A protein surface that mixes nonpolar side chains with carboxylates poses a problem of solvation: a partner gains by excluding water from the former but pays for stripping it from the latter. The site considered here, on a flavodoxin/nitric oxide synthase from Alphaproteobacteria, was such a surface, and its prospective partner was a 68-residue minibinder.

Target sequence: MACSTDPDGGDEAGAGDEALGELRFAVLAATQSGNALLVADMVAERLIRRGAKAAYVLDEGRYPGGDLADCDVLVACVASHGEGDVPDGFREVYQALIAGRPDLSHLRYGLVGLGDRTYATFCGGAWKVDALLQMLGARRIGEPCTIDASLQPFPDEEALAWLEAWLPELWRAPPQEMRASAGLTGRR

Starting binder sequence: PPEGLAADSPEGRRYFRVVDEAKAMYAKIMRMKDPAKRKRYAAAFLKEVRKQGLDIPEERAQLEEAIQ

The predicted pose of the binder on its target:
């Protein structure tokens, strides 16, 4: 930008940026070769720079269900392995979530799939995680980001561009109401 | 650049676009202040450089040294 267009001194009018201070984000990295972790780190950094209350990366070494219970929003960055499966390092966690079936109905999420169209199933690992999260009650917000490594082997700019476009969709999708329980607070 | 790759072919345009993207990623990695994060990013980057067959020997050498 060669010309400054700040009419009053550069304030951003984004209500979404102020709402980020109320949100705790988790960013899941399900990776085979490290690319999904790189994306997850960059997404988490961007969320923090934009004012999120918290944004921390979950990889297979730190991935218990308790961390998902303590966050408001998830961004799942998922690579694919083989014929469209979840990465090897994530498989144990994936199967434990299927078996344990925690209630994730509090959770809104976005999806970033890393795939390669030279393989038979594009982003299949991401679609398996997407289906699992929905089975557990989580709500996908907006459209998934799919990145084709055969065209975009360095996914950072694509993932961050998606994030910036996705955040307004998040503001338009308020949290689901809590399921009925004996301890109702009456607050949304 | 791979021998026989015409720069104005679809394959050549993709190759040089990917080289430009790789150099941009290299610069981002080299600016990272956290050494453990820089090592992780550099390792993943170098693996992708090798997979794509990218001829960026100066950037590769600098990252290999930084991983030490």
């Amino acid at each position: 930008m060669a010309c400054s267009t700040d009419p009053d001194g550069g304030d951003e009018a984004g209500a979404g940026d102020e709402a980020l201070g109320e949100l705790r984000f988790a960013v899941l990295a399900a990776t085979q070769s490290g690319n999904a972790l790189l994306v997850a780190d960059m997404v988490a950094e961007r969320l923090i720079r934009r004012g999120a209350k918290a944004a921390y990366v979950l990889d297979e070494g730190r991935y218990p269900g308790g961390d998902l219970a303590d966050c408001d929003v998830l961004v799942a960055c998922v690579a694919s392995h083989g014929e469209g499966d979840v990465p090897d390092g994530f498989r144990e966690v994936y199967q434990a979530l299927i078996a344990g079936r925690p209630d994730l109905s509090h959770l809104r999420y976005g999806l970033v799939g890393l795939g390669d169209r030279t393989y038979a199933t594009f982003c299949g690992g991401a679609w398996k995680v997407d289906a699992l999260l929905q089975m557990l009650g989580a709500r996908r917000i907006g459209e998934p980001c799919t990145i084709d490594a055969s065209l975009q082997p360095f996914p950072d700019e694509e993932a961050l561009a998606w994030l910036e476009a996705w955040l307004p969709e998040l503001w338009r999708a308020p949290p689901q109401e809590m399921r009925a329980s004996a301890g109702l607070t009456g607050r949304r | 650049p791979p021998e026989g790759l015409a720069a104005d072919s679809p394959e050549g345009r993709r190759y040089f676009r990917v080289v430009d993207e790789a150099k941009a990623m290299y610069a981002k990695i080299m600016r990272m202040k956290d050494p453990a994060k820089r090592k992780r990013y550099a390792a993943a980057f170098l693996k992708e450089v090798r997979k794509q067959g990218l001829d960026i020997p100066e950037e590769r050498a600098q990252l290999e040294e930084a991983i030490q």

One target helix presented Leu37, Leu38 and Met42 alongside Asp41 and Glu45. Nearby, a loop carrying Pro153 and Phe154 led into a helix bearing Asp156 and Glu157. Each variant was made from the working design, the best found up to that point, and compared with it. Nothing was measured experimentally; all structures and binding effects were computational predictions.

## p.Ala44Val

Predicted binding of the target remained comparable after p.Ala44Val. The mutation added a branched nonpolar side chain to the binder's second helix, but neither version could be placed reliably on the target, leaving no contacts to compare. Alanine was retained.

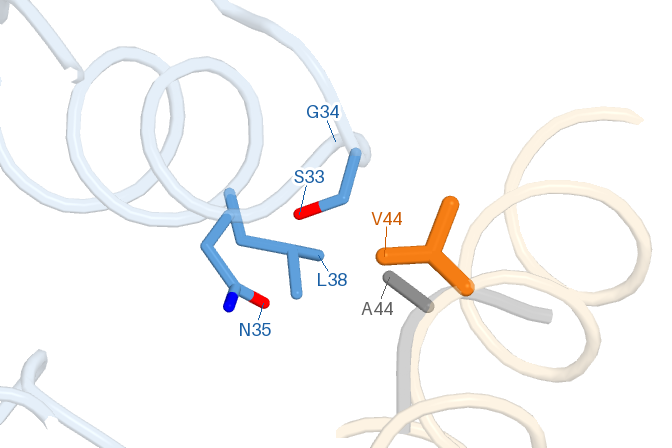
The p.Ala44Val site is shown with target Ser33, Gly34, Asn35 and Leu38, with the old side chain gray, the new one orange and target residues blue. The close-ups each come from a single predicted structure, whose polar contacts are dashed; the text follows the consensus of the predictions, so the two can differ.

## p.Val18Phe

In silico, the affinity of the p.Val18Phe variant was on par with that of the working design. An aromatic ring on the first helix offered more nonpolar surface, yet the binding orientation remained undefined, and the mutation was set aside.

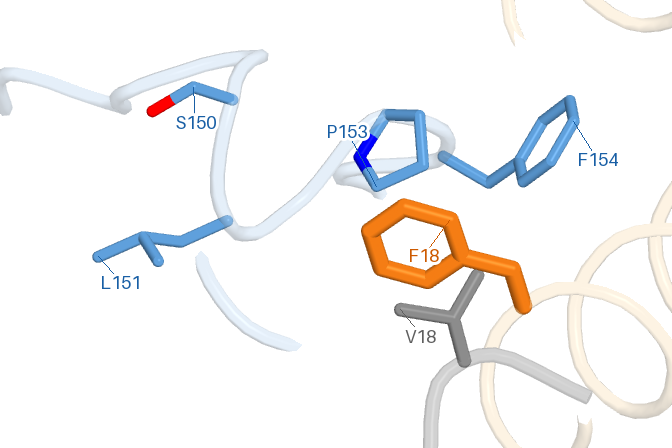
The p.Val18Phe site is shown with target Ser150, Leu151, Pro153 and Phe154.

## p.Arg17Phe

In a word, the predicted effect of p.Arg17Phe was neutral. Exchanging a positive charge on the first helix for a ring likewise produced no convincing complex. The starting sequence remained the working design.

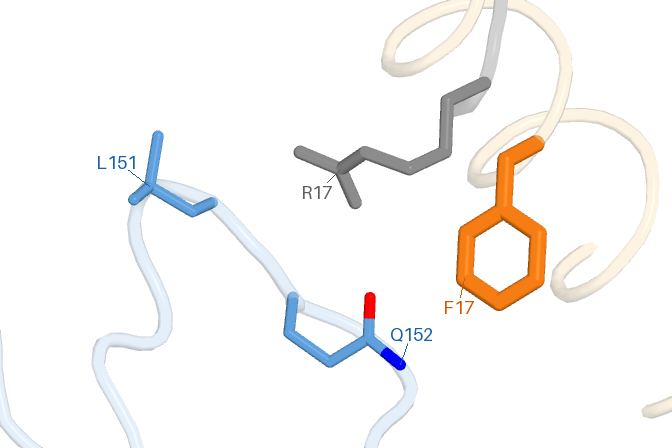
The p.Arg17Phe site is shown with target Leu151 and Gln152.

## p.Tyr41Asn

Modelled binding improved greatly after p.Tyr41Asn. The binder now adopted a defined orientation, in which Asn41 on its second helix lay against target Leu38 and hydrogen-bonded to target Asp41. A short amide can donate a hydrogen bond to a carboxylate while taking little room, and it may have allowed a closer approach than the bulky phenol. This variant became the working design.

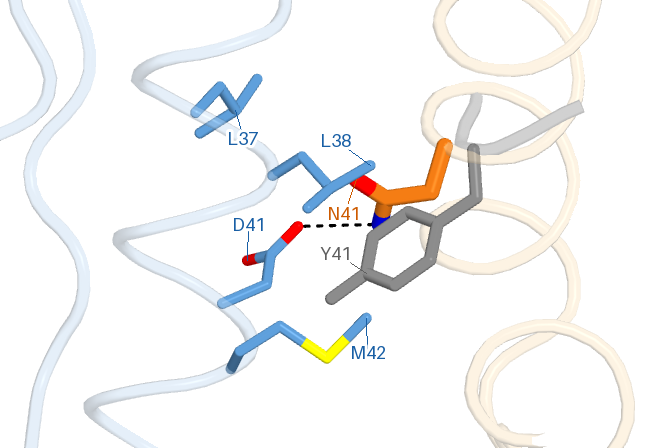
The p.Tyr41Asn site is shown with target Leu37, Leu38, Asp41 and Met42.

## p.Phe45Arg

Computed affinity declined with p.Phe45Arg. On the second helix, Phe45 had rested against target Phe154; arginine instead hydrogen-bonded to target Asn35, and the binder shifted. Binder Ala24 and Lys28 reached target Phe154, and Lys28 also met target Asp156. However, binder Arg14 and Arg17 lost their hydrogen bonds to the target backbone at Ser150 and Leu151, and binder Val18 left target Pro153. The aromatic pairing probably helped hold the binder in register with this loop, and Phe45 was kept.

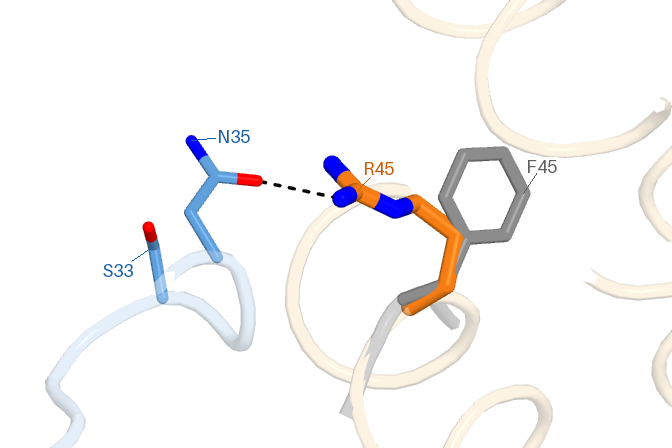
The p.Phe45Arg site is shown with target Ser33 and Asn35, with the old binder superimposed on the new pose.

## p.Arg40Tyr

The prediction for p.Arg40Tyr was far worse. Arg40, on the second helix, had touched target Leu37 and formed a salt bridge with target Asp41; with tyrosine, no reliable complex emerged. Arginine combines an aliphatic stem with a cationic tip, which plausibly suited these adjacent nonpolar and acidic residues as a neutral ring could not. Arginine stayed.

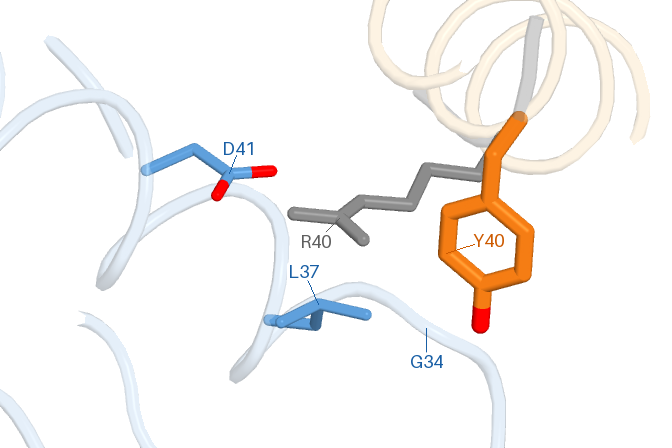
The p.Arg40Tyr site is shown with target Gly34, Leu37 and Asp41, with the variant superimposed on the earlier design's pose.

## p.Glu48Asp

Predicted binding deteriorated sharply after p.Glu48Asp. Glu48, on the second helix, had lain across target Pro153 and Phe154, whereas the aspartate variant had no well-defined orientation. Because charge was conserved, the loss suggested a need for the reach and nonpolar surface of glutamate's extra methylene. The mutation was rejected.

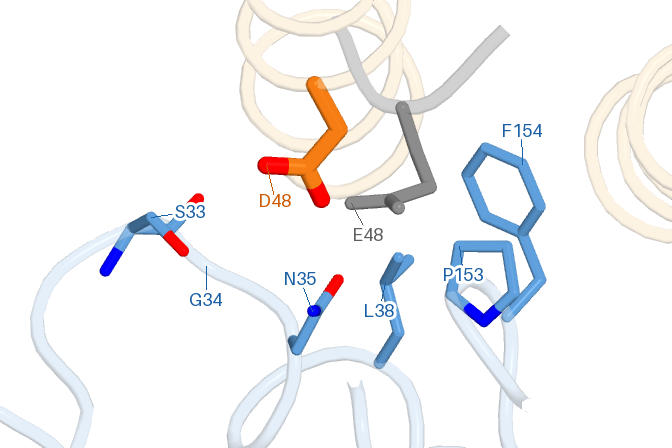
The p.Glu48Asp site is shown with target residues including Asn35, Leu38, Pro153 and Phe154.

## p.Glu21Trp

In silico, the affinity of the p.Glu21Trp variant fell far below that of the working design. Glu21, on the first helix, had only grazed target Gln152 and Phe154. Tryptophan engaged both, along with Pro153, but binder Arg17 lost its hydrogen bond to the target Leu151 backbone, and binder Val49 parted from target Phe154. The indole may have made room for itself at its neighbours' expense. It was not carried forward.

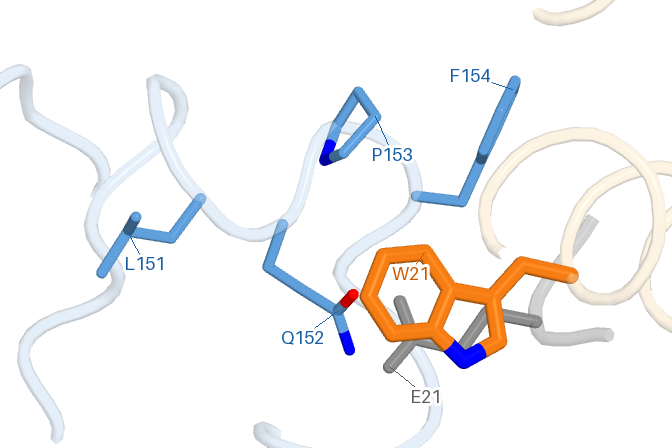
The p.Glu21Trp site is shown with target Leu151, Gln152, Pro153 and Phe154.

## p.Glu21Ser

In a word, the prediction for p.Glu21Ser was better. Where glutamate had made marginal contact, serine hydrogen-bonded to target Gln152 and fitted against Phe154. Binder Ala24, Lys28 and Met32 gained contacts with target Glu157, Asp156 and Glu45, respectively, although the salt bridge from binder Lys37 to target Glu45 was lost. A small polar group apparently suited the space beside the loop, and removing negative charge near an acidic surface may also have helped. This variant became the working design.

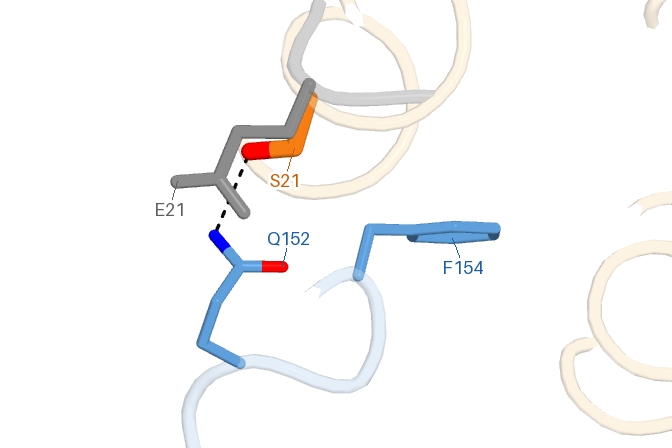
The p.Glu21Ser site is shown with target Gln152 and Phe154.

## p.Val49Thr

Modelled binding deteriorated after p.Val49Thr. Both side chains reached target Phe154 from the second helix, but the variant lost the contacts of binder Ala24 with target Glu157 and binder Met32 with target Glu45. Threonine resembles valine in shape, so the likely cost was placing a hydroxyl, which prefers water or a hydrogen-bond partner, beside the ring. Valine was retained.

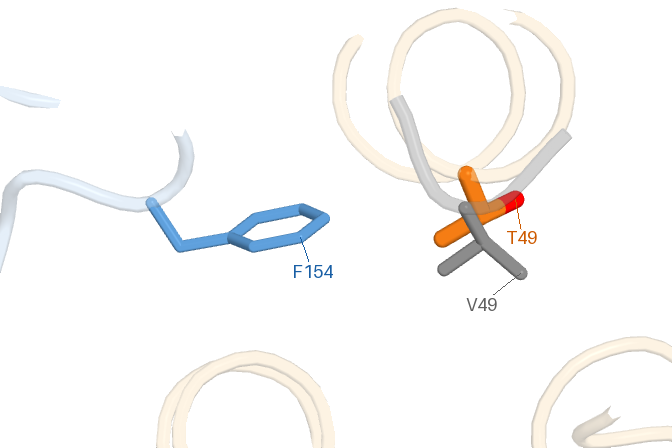
The p.Val49Thr site is shown with target Phe154.

## p.Ala44Val revisited

Computed affinity improved when p.Ala44Val was made in the design carrying Asn41 and Ser21. Alanine had touched only target Gly34, whereas valine also reached Asn35 and Leu38. Filling this space seemingly outweighed the loss of close contact between binder Lys28 and target Asp156, and between binder Met32 and target Glu45. The same mutation had been neutral earlier, perhaps because there had been no settled interface for it to complete. It joined the working design.

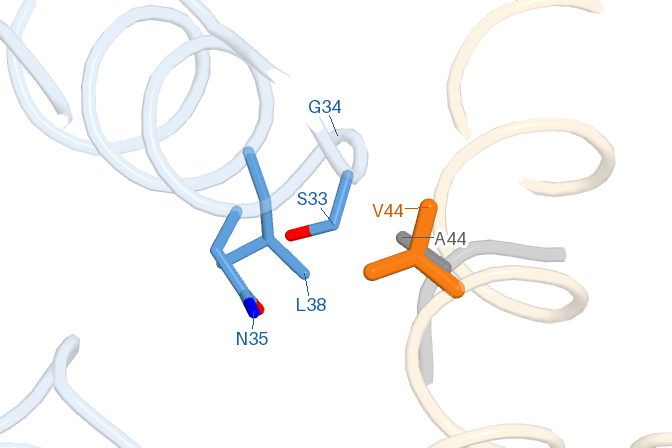
The p.Ala44Val site in this later background is shown with target Ser33, Gly34, Asn35 and Leu38.

## p.Asn41Gln

The computed outcome of p.Asn41Gln was far worse. Glutamine kept the contact with target Leu38 and the hydrogen bond to target Asp41, against which it now also pressed. Binder Met25 gained target Met42, but binder Ser21, Ala24 and Val44 separated from target Phe154, Glu157 and Asn35, respectively. Like tyrosine before it, glutamine was probably too long to let the surrounding surfaces close. Asparagine stayed.

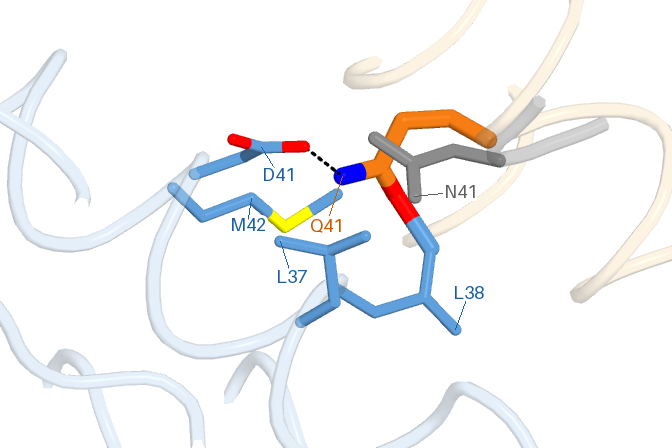
The p.Asn41Gln site is shown with target Leu37, Leu38, Asp41 and Met42.

## p.Glu48Asp revisited

After p.Glu48Asp in the design now carrying Ser21 and Val44, predicted binding again deteriorated greatly. This time a complex could be modelled, and aspartate gave up target Pro153 and Phe154 for a hydrogen bond to target Asn35. Binder Met25 and Lys28 gained contacts with target Pro155 and Asp156, respectively. However, binder Arg17 released the target Leu151 backbone, while target Glu157 lost both its contact with binder Ala24 and its salt bridge to binder Lys28. The new interactions apparently could not replace glutamate's coverage of the loop, and Glu48 was kept.

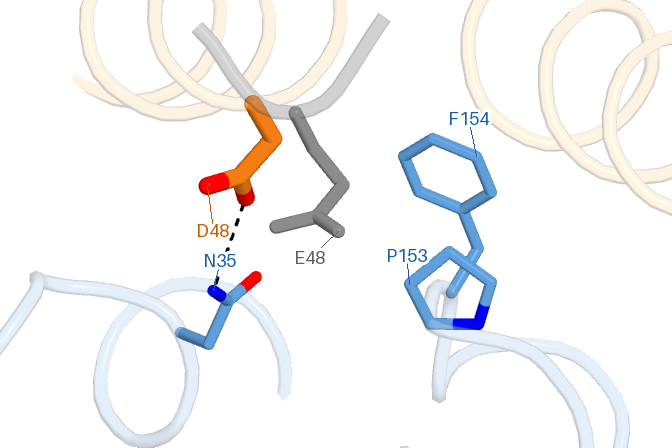
The p.Glu48Asp site in this later background is shown with target Asn35, Pro153 and Phe154.

## p.Lys28Asp

In silico, the affinity of the p.Lys28Asp variant declined relative to the working design. From the first helix, lysine had lain along target Met42 and Leu160 and formed salt bridges with Asp156 and Glu157. Aspartate retained only the Met42 contact and brought a negative charge close to target Asp156. Repulsion and shorter reach probably both contributed, and lysine was retained.

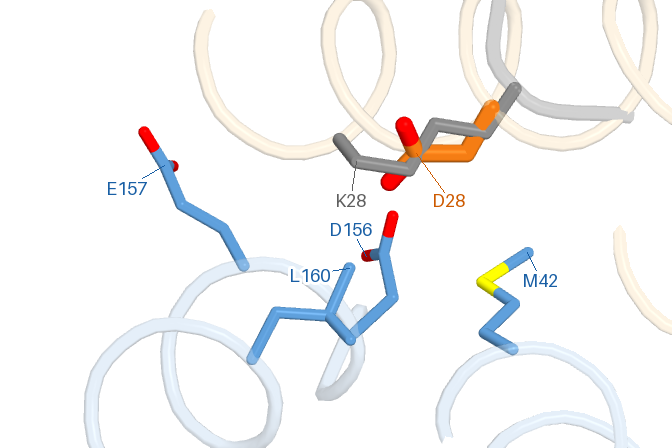
The p.Lys28Asp site is shown with target Met42, Asp156, Glu157 and Leu160.

## p.Met25Phe

The p.Met25Phe variant was predicted to be far worse. Met25, on the first helix, had nestled among target Leu38, Phe154 and Asp156. Phenylalanine kept these partners and added target Met42, but binder Arg17 lost its hydrogen bond to target Leu151, and binder Val44 and Val49 withdrew from target Asn35 and Phe154, respectively. A rigid ring may have wedged open a space to which flexible methionine could conform. The mutation was rejected.

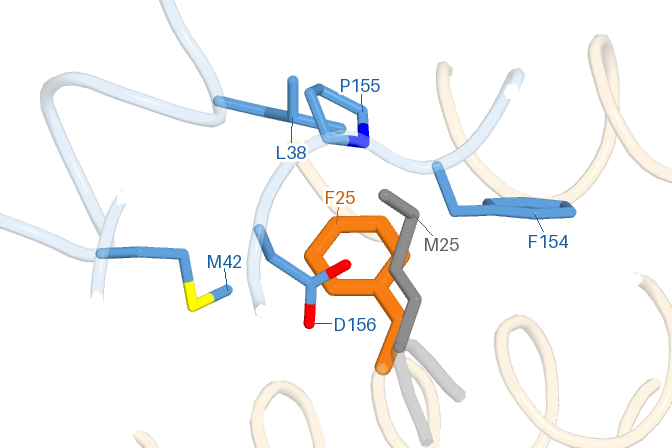
The p.Met25Phe site is shown with target Leu38, Met42, Phe154, Pro155 and Asp156.

## Requirements of the site

The best design combined p.Tyr41Asn, p.Glu21Ser and p.Ala44Val. It had a confidently modelled interface and was predicted to bind far better than the starting sequence.

Final binder sequence: PPEGLAADSPEGRRYFRVVDSAKAMYAKIMRMKDPAKRKRNAAVFLKEVRKQGLDIPEERAQLEEAIQ

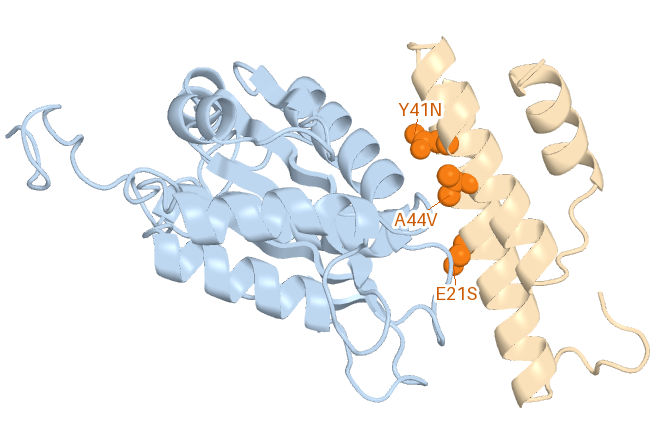
The whole final complex is shown with the target pale blue, the binder pale orange and the side chains that differ from the start as orange spheres.

The predictions favored a binder that surrounded target Phe154 with nonpolar side chains, supplied here by Val18, Ala22, Met25, Phe45, Val49 and Leu54, with binder Glu48 long enough to cover both that ring and target Pro153. Binder Val44 filled the space beside target Gly34, Asn35 and Leu38. Long cationic side chains suited the places where acids adjoined nonpolar surface: binder Arg40 at target Asp41, and binder Lys28 at target Asp156 and Glu157. Binder Arg14 and Arg17 hydrogen-bonded to the backbone of the target loop, although neither was varied once the orientation was defined. At binder positions 21 and 41, the preferred residues were small and polar, with serine meeting target Gln152 and asparagine meeting target Asp41.

The predictions disfavored added bulk at binder positions 21, 25 and 41, polar replacements at 45 and 49, a shorter acid at 48, and replacement of the cations at 28 and 40. Enlargement helped at position 44, but at 21, 25 and 41 a side chain that touched more of the target came with losses elsewhere and much weaker predicted binding.